A binder for this site on a betaproteobacterial flavin reductase had to deal with mixed chemistry: nonpolar side chains that favor burial, next to serines and charged residues that need partners once water is displaced. All structures and binding outcomes here were computed, and none was measured.

Target sequence: MTPFNSQDLRKGFASFATGVTVITCIDEGLNPHGITISSFNTVSLEPPLILWSLKKHSRLMPWVEVGKKHLIHVLERSQEDLAMHFATVKVDQFASIDHKLAASGLTQIDHCVAYYECETVSVHLGGDHNIIVAKVINLKNHPEKEPLIFARSKFVGLDFSEIKFS

Starting 66-residue minibinder: MSEKERRLREAMREHGLTEEEIEEVIAAMRERGVDDPDEVEAALDEMAEGDPALLYAALVWWIRRQ

A model of the two together, with the target as the first chain:
Amino acid sequence: MTPFNSQDLRKGFASFATGVTVITCIDEGLNPHGITISSFNTVSLEPPLILWSLKKHSRLMPWVEVGKKHLIHVLERSQEDLAMHFATVKVDQFASIDHKLAASGLTQIDHCVAYYECETVSVHLGGDHNIIVAKVINLKNHPEKEPLIFARSKFVGLDFSEIKFS
Amino acid sequence: MSEKERRLREAMREHGLTEEEIEEVIAAMRERGVDDPDEVEAALDEMAEGDPALLYAALVWWIRRQ
């Protein structure tokens, strides 16, 4: 028995400010799927690796397992509705979303801060989630765009005003 | 309260929502006229596929768009 409950743990997790991503993949019929993920993080420059986590019994797991590709969209500060859309809508997710095919065949949503085309290289059990480690095959960056931030159960934007260096 | 609402409340607790968050979800349901707790519970289960930190915000957002 732990000295805390899941409610306290989840609330504590939400105190850690993160960026927000939408991750797209394709199924066996080439239909697109997307999911909002705040667990994205960097792993390595050489080889170029990232990670994110997904519930181990997620319907998406077959399409992001080892050898499968996915496209990670780092969301821009004005894209909070997009973040919530892919966190909540599970059927016909792209019917109301402007999107296009990237050169890889993955579904791309424009106006994001960054795009990572990834291929899963390993999957690790992390309790009720799988930790997905993926190699970055291709990337696009728009560093002039401000990222969407999630903290304290709210979407916020970064203020790039002065940071004091002493 | 109805048995369906009671089950929804228990499901929210199982997913780690606090009592304060649960009351906010119920309030949002009433404000928007979302009166089928089974539909909300199904949405909650689908949202739990992602990150636990986002769950409460996603559920409230979804309800307010119904």

Initially, the binder's fourth helix lay against target Phe13, Ala14, Thr36, Met84, Thr88 and Phe150. Binder Asp51 hydrogen-bonded to target Ser38 and Ser39, while binder Glu21 paired with target Arg10 and Lys11. Each variant was built on and compared with the current lead, at first this starting design. Substitutions always refer to the binder.

L17Q lowered predicted affinity. Binder Leu17, in the loop after the first helix, had only grazed target Gln7 and Arg10. The variant could not be placed reliably, and those faint contacts did not explain the loss.

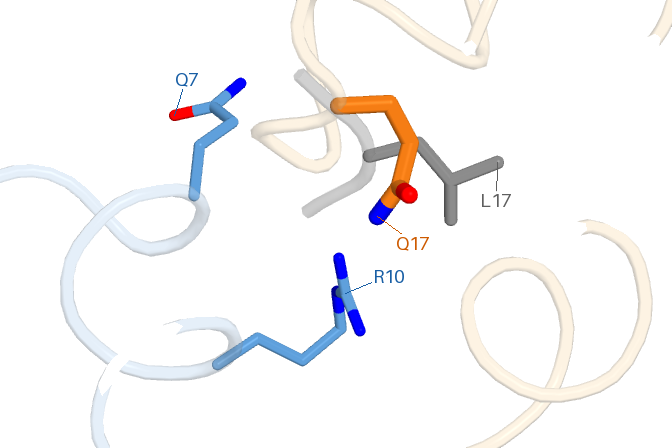
L17Q overlaid on the earlier pose, with the old side chain gray, the new one orange, and target Gln7 and Arg10 blue. Each close-up shows one of several predicted models, with close polar atoms joined by dashes; the text counts only contacts that most of the models share.

With T18N/A58V, predicted affinity also fell. Binder loop residue Thr18 had brushed target Gln7, and Ala58 on the fourth helix had sat near target Met84, Ala87 and Thr88. Branched valine may have crowded that patch or weakened the helix, but no dependable pose emerged and neither substitution was isolated.

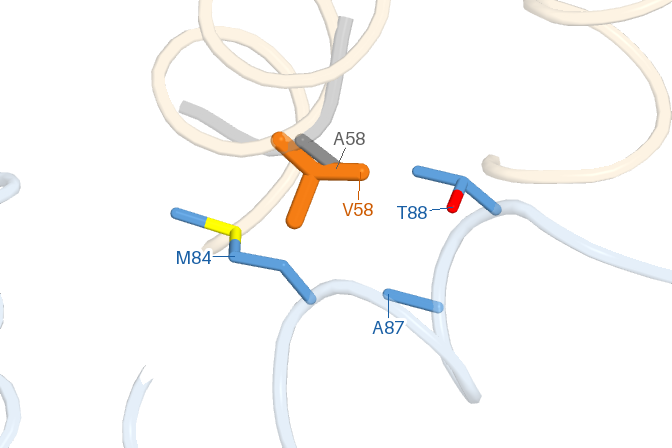
A58V beside target Met84, Ala87 and Thr88.

T18H left predicted affinity about the same. Histidine rested against target Gln7, which threonine had scarcely reached, and hydrogen-bonded to target Asp8. The new bond perhaps did little more than replace one to water, and the substitution was not kept.

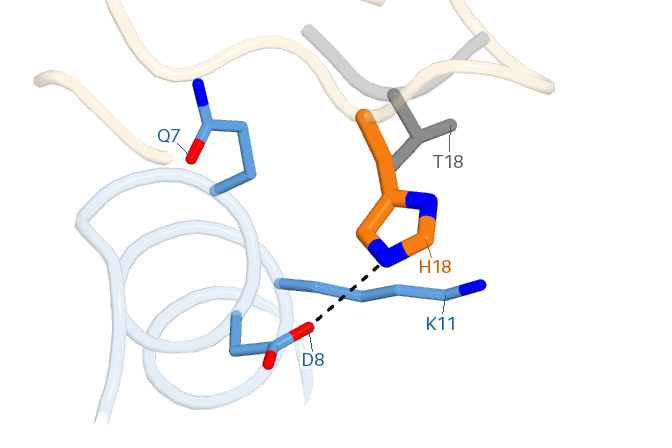
T18H with target Gln7, Asp8 and Lys11.

Predicted affinity fell for A48W/D51N. Binder Asp51, in the loop before the fourth helix, had hydrogen-bonded to both backbone and side chains of target Ser38 and Ser39, a network that neutral asparagine might serve less well. Tryptophan also added bulk to the third helix, where Ala48 had lightly touched target Lys55. The resulting pose was uncertain, and either change could have been responsible.

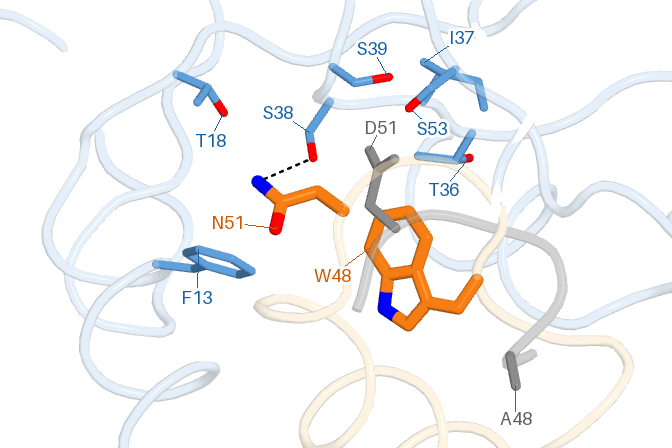
D51N and A48W, with target residues including Thr36, Ile37, Ser38 and Ser39.

D51H/A58L likewise reduced predicted affinity. Histidine removed the carboxylate facing the target's serines, while leucine enlarged a binder side chain close to target Met84 and Thr88. Lost hydrogen bonds and crowding were both plausible, although no trustworthy pose was available to distinguish them.

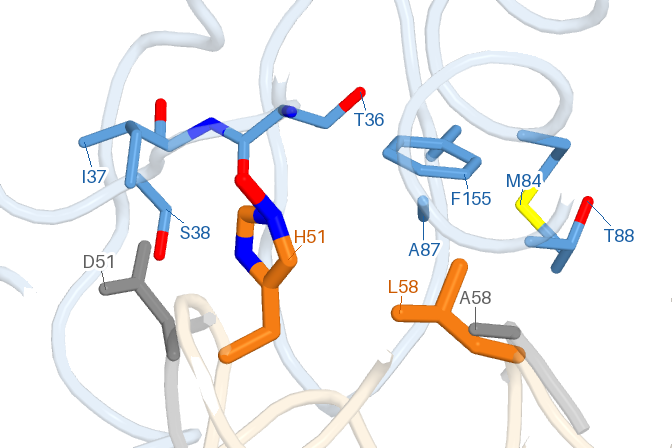
D51H and A58L, with target residues including Ile37, Ser38, Met84 and Thr88.

R32K/R65K made no appreciable difference to predicted affinity. Binder position 32, on the second helix, had no lasting target contact with either side chain, and position 65, on the fourth, lost only a marginal touch with target Asp81. Both substitutions preserved positive charge, and neither was retained.

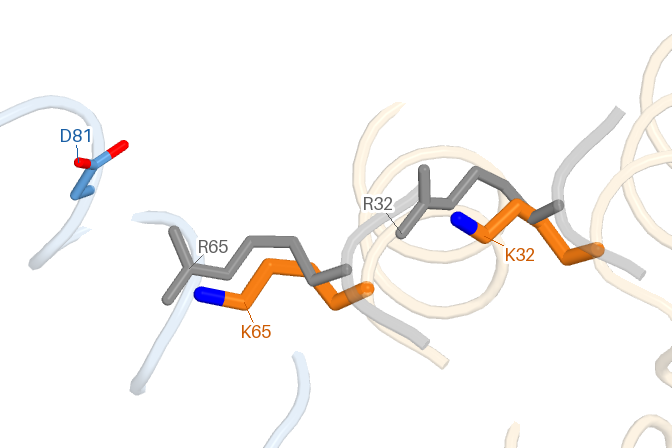
R65K and R32K, shown with target Asp81.

R13M/A53G brought predicted affinity down. Binder Arg13, on the first helix, had bonded through its backbone to target Gln7, and Ala53, on the fourth, had rested on target Phe13 and Ala14. Glycine removed that methyl group and tends to loosen helices. This was a possible cause, but the variant had no reliable placement and R13M could have contributed.

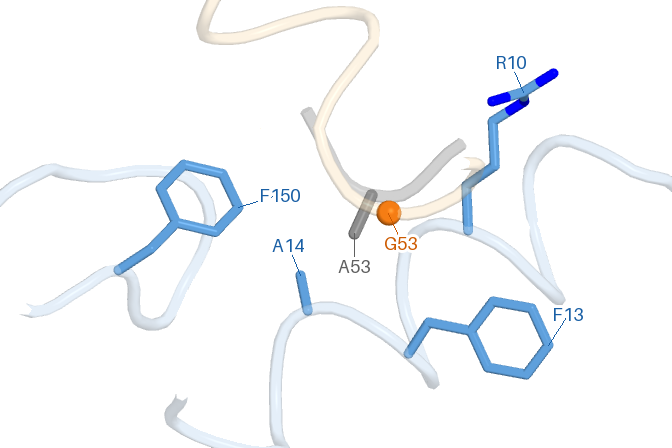
A53G near target Arg10, Phe13, Ala14 and Phe150.

A53M raised predicted affinity sharply and became the current lead. Methionine kept alanine's contacts with target Phe13 and Ala14 and also reached target Arg10, suggesting that a longer, flexible nonpolar chain filled this space better. Elsewhere, binder Ala48 and Trp61 gained hydrogen bonds to target Lys55 and Asp81, respectively, and binder Pro52 met target His129. Binder Glu49 lost its contacts with target Lys55 and Ser58, and binder Asp51 its packing against target Ser38.

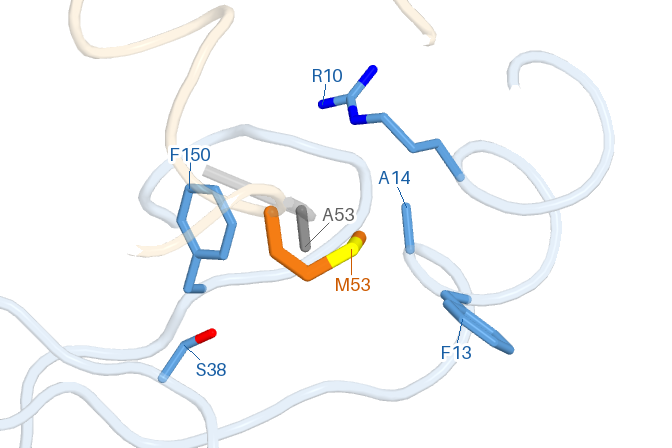
A53M among target Arg10, Phe13, Ala14, Ser38 and Phe150.

Predicted affinity fell steeply with E19D/A58K. Binder Glu19, on the second helix, had no consistent target partner then, whereas Ala58 bordered target Met84, Ala87 and Thr88. A long, charged lysine probably suited that uncharged patch poorly, though the paired substitutions and an unresolved pose left this unproven.

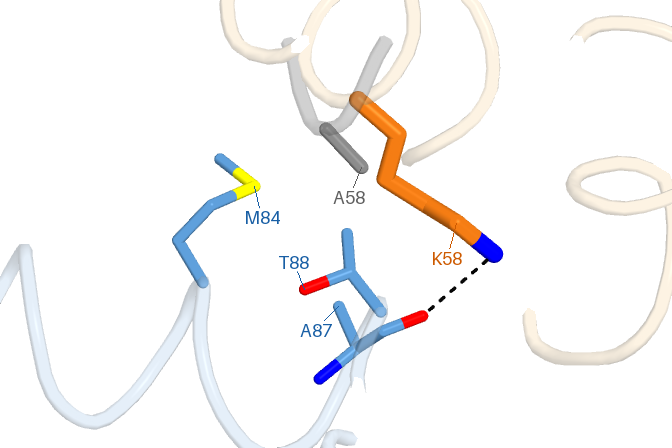
A58K beside target Met84, Ala87 and Thr88.

E19R/A57G lowered predicted affinity. Binder position 19 still lacked a stable contact. On the fourth helix, Ala57 had skimmed target Met84, Phe150 and Ser153, and glycine kept only the touch with Met84. Reduced packing or a looser helix might have mattered, as might the charge reversal.

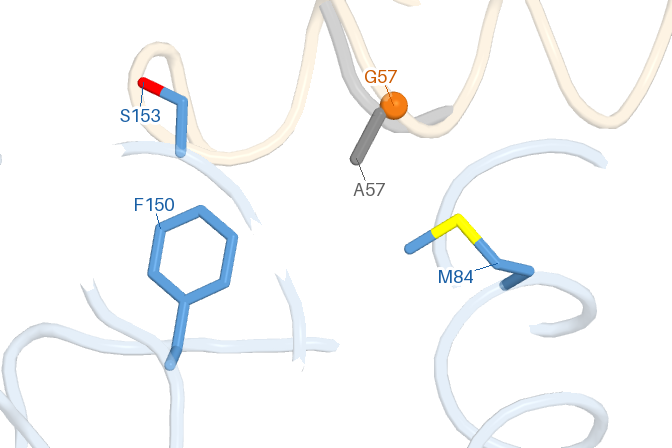
A57G with target Met84, Phe150 and Ser153.

With L54F/Y56G, predicted affinity rose, and both fourth-helix substitutions joined A53M in the current lead. Binder Leu54 had contacted target Thr36 and Phe150. Phenylalanine kept these and extended to target Val20, Ile37, Ser38, Met84 and Phe155, apparently filling a largely hydrophobic pocket. Binder position 56 gave up a faint contact with target Ser153. Binder Glu24 also gained a salt bridge to target Lys154, and binder Met53 a backbone hydrogen bond to target Arg10. The ring's packing was suggestive, but the gain belonged to the pair.

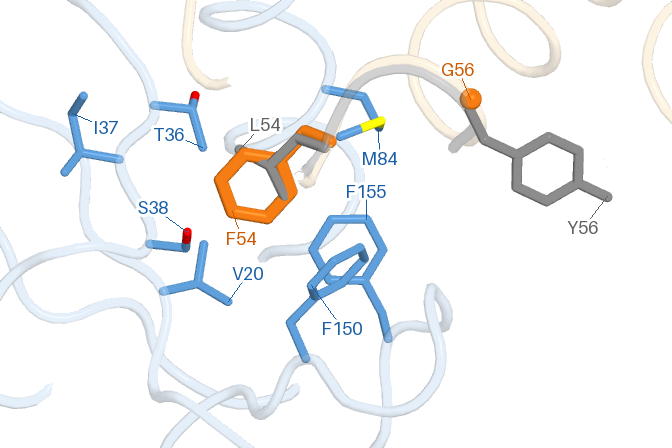
L54F and Y56G, with target Val20, Thr36, Ile37, Ser38, Met84, Phe150 and Phe155.

I22L/M47Q caused a large fall in predicted affinity. Binder Ile22, on the second helix, had hardly reached target Gln7, while Met47, on the third, had leaned on target Thr88. Polar glutamine may have spoiled that contact, or leucine may have disturbed the binder's own packing. No convincing pose remained.

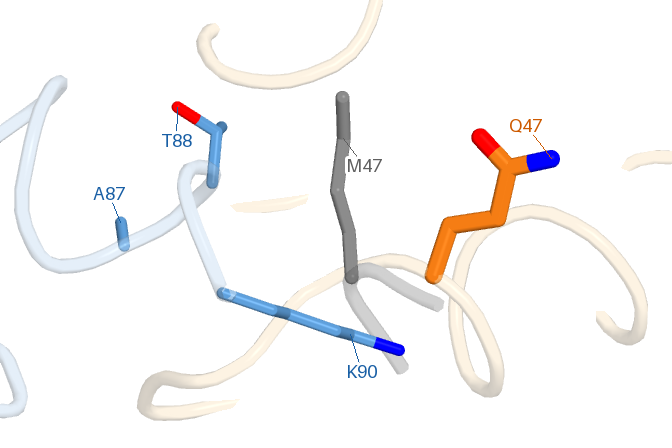
M47Q near target Ala87, Thr88 and Lys90.

E21R/D51K also sent predicted affinity far down. Binder Glu21, on the second helix, had formed a salt bridge with target Arg10, and binder Asp51 had hydrogen-bonded to target Ser38. The variant could not be positioned with confidence, but arginine would be expected to repel the former partner, and lysine's ammonium group cannot accept hydrogen bonds.

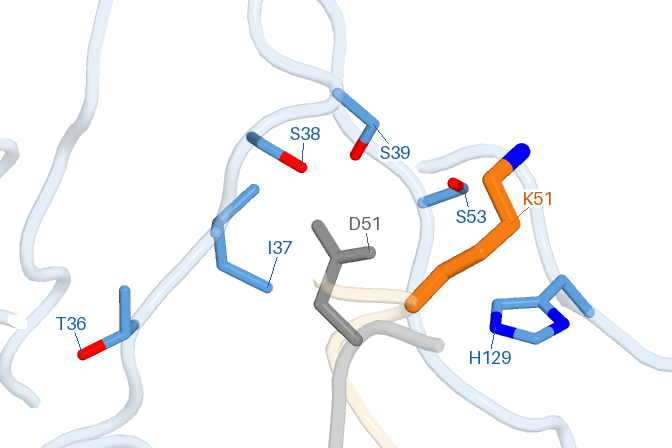
D51K with target residues including Ile37, Ser38, Ser39 and His129.

Predicted affinity held steady with E41L, which was not kept. Neither glutamate nor leucine at this third-helix position engaged the target consistently, which probably explained the indifference.

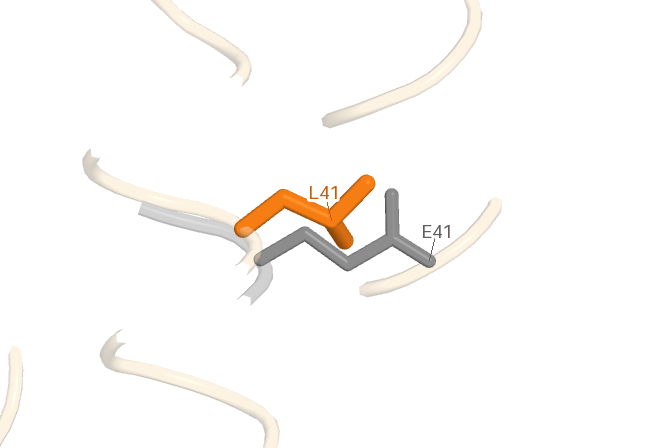
E41L, with no target residue close enough to draw.

L17Q/E49M cut predicted affinity heavily. Binder Glu49, on the third helix, had made a salt bridge to target Arg59 and a hydrogen bond to its backbone. Methionine could make neither and lay against target His57 instead. Binder position 17 kept a backbone bond to target Gln7, binder Met53 lost its bond to target Arg10, and binder Glu46 gained contact with target Lys90. Losing the charge pair plausibly hurt, but L17Q alone had already been unfavorable in the starting design.

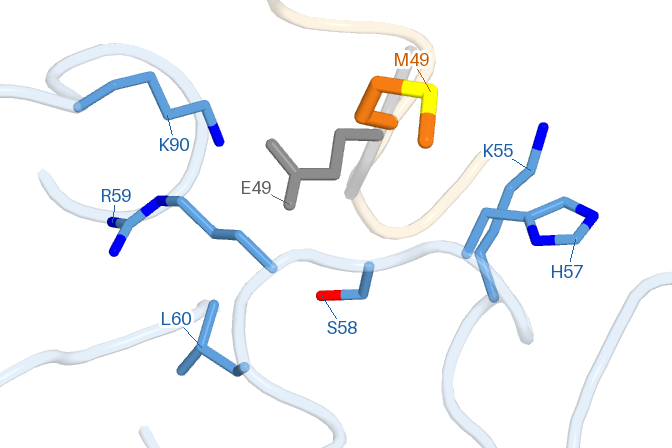
E49M with target residues including Lys55, His57, Ser58 and Arg59.

R32Q left predicted affinity essentially unchanged and was not carried forward. Like arginine and lysine before it, glutamine made no persistent target contact, so charge at this binder position appeared unimportant.

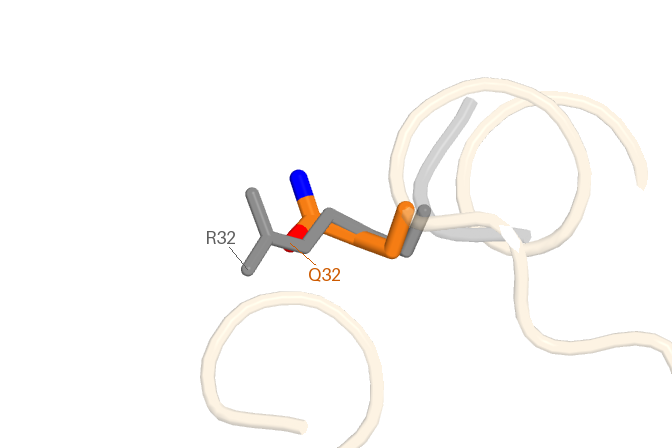
R32Q, with no target residue within drawing distance.

For G16K, predicted affinity stayed level. The binder's loop glycine had made a backbone hydrogen bond to target Arg10, whereas lysine lay against target Ser6. Bonds from binder Glu19 to target Gln7 and binder Met53 to target Arg10 also disappeared, suggesting that they were dispensable or compensated. The current lead kept glycine.

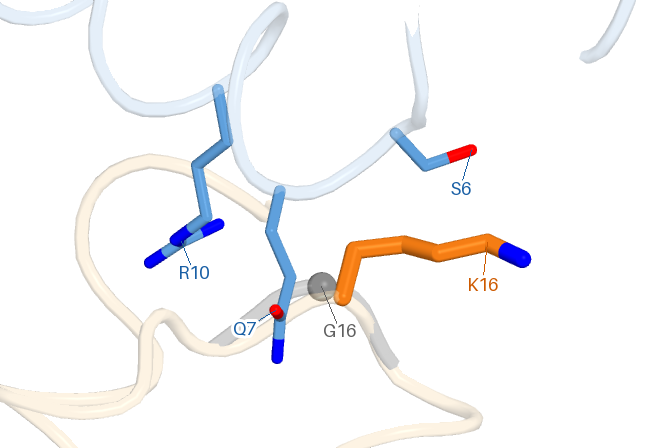
G16K beside target Ser6, Gln7 and Arg10.

D45N/M47I increased predicted affinity, and both third-helix substitutions were kept. Binder position 45 had no steady target contact before or after, and isoleucine met target Thr88 as methionine had. Binder Ala58 now settled against target Met84. A subtle repositioning was possible, but the contacts did not reveal which substitution helped.

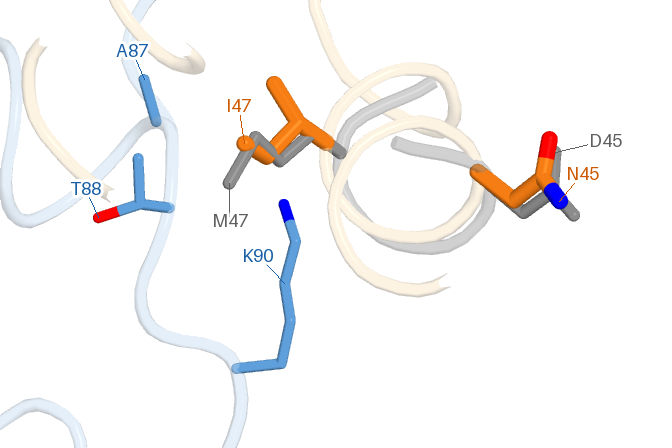
M47I and D45N, with target Ala87, Thr88 and Lys90.

The best design overall thus carried D45N/M47I/A53M/L54F/Y56G, with a confidently modelled interface and predicted affinity far above the start.

Final sequence: MSEKERRLREAMREHGLTEEEIEEVIAAMRERGVDDPDEVEAALNEIAEGDPMFLGAALVWWIRRQ

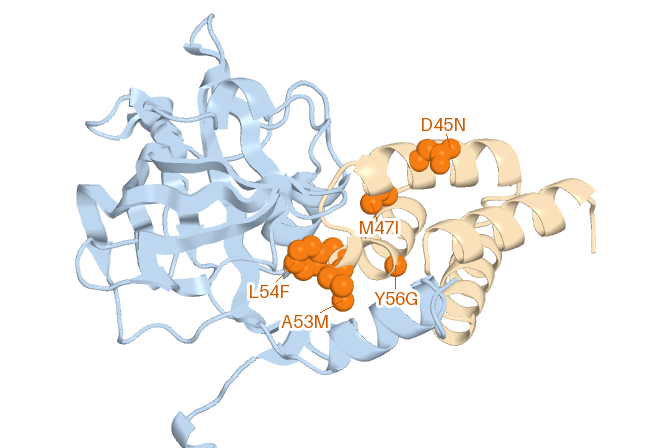
The final complex, with the target pale blue, the binder pale orange, and side chains that differ from the start as orange spheres.

Taken together, the predictions favored substantial nonpolar side chains on the binder's fourth helix. The clearest case was Met53 against target Phe13 and Ala14. Binder Phe54, introduced with Gly56, occupied the pocket around target Val20, Phe150 and Phe155. Binder Ile47, Ala58, Trp61 and Trp62 covered the patch around target Met84 and Thr88, although the tryptophans were never varied. Around this core, the favored designs kept acidic residues: binder Asp51 at target Ser38, Glu21 at target Arg10 and the untested Glu24 at target Lys154. Binder Glu49 also seemed worth preserving, though it was not among the final contacts.

The predictions disfavored glutamine at binder position 17. They also disfavored variants that replaced Asp51, reversed the charge of Glu21, enlarged Ala58, put glutamine at 47, or put glycine at 53 or 57, but each of those binder changes came paired with another, so those cautions were less certain.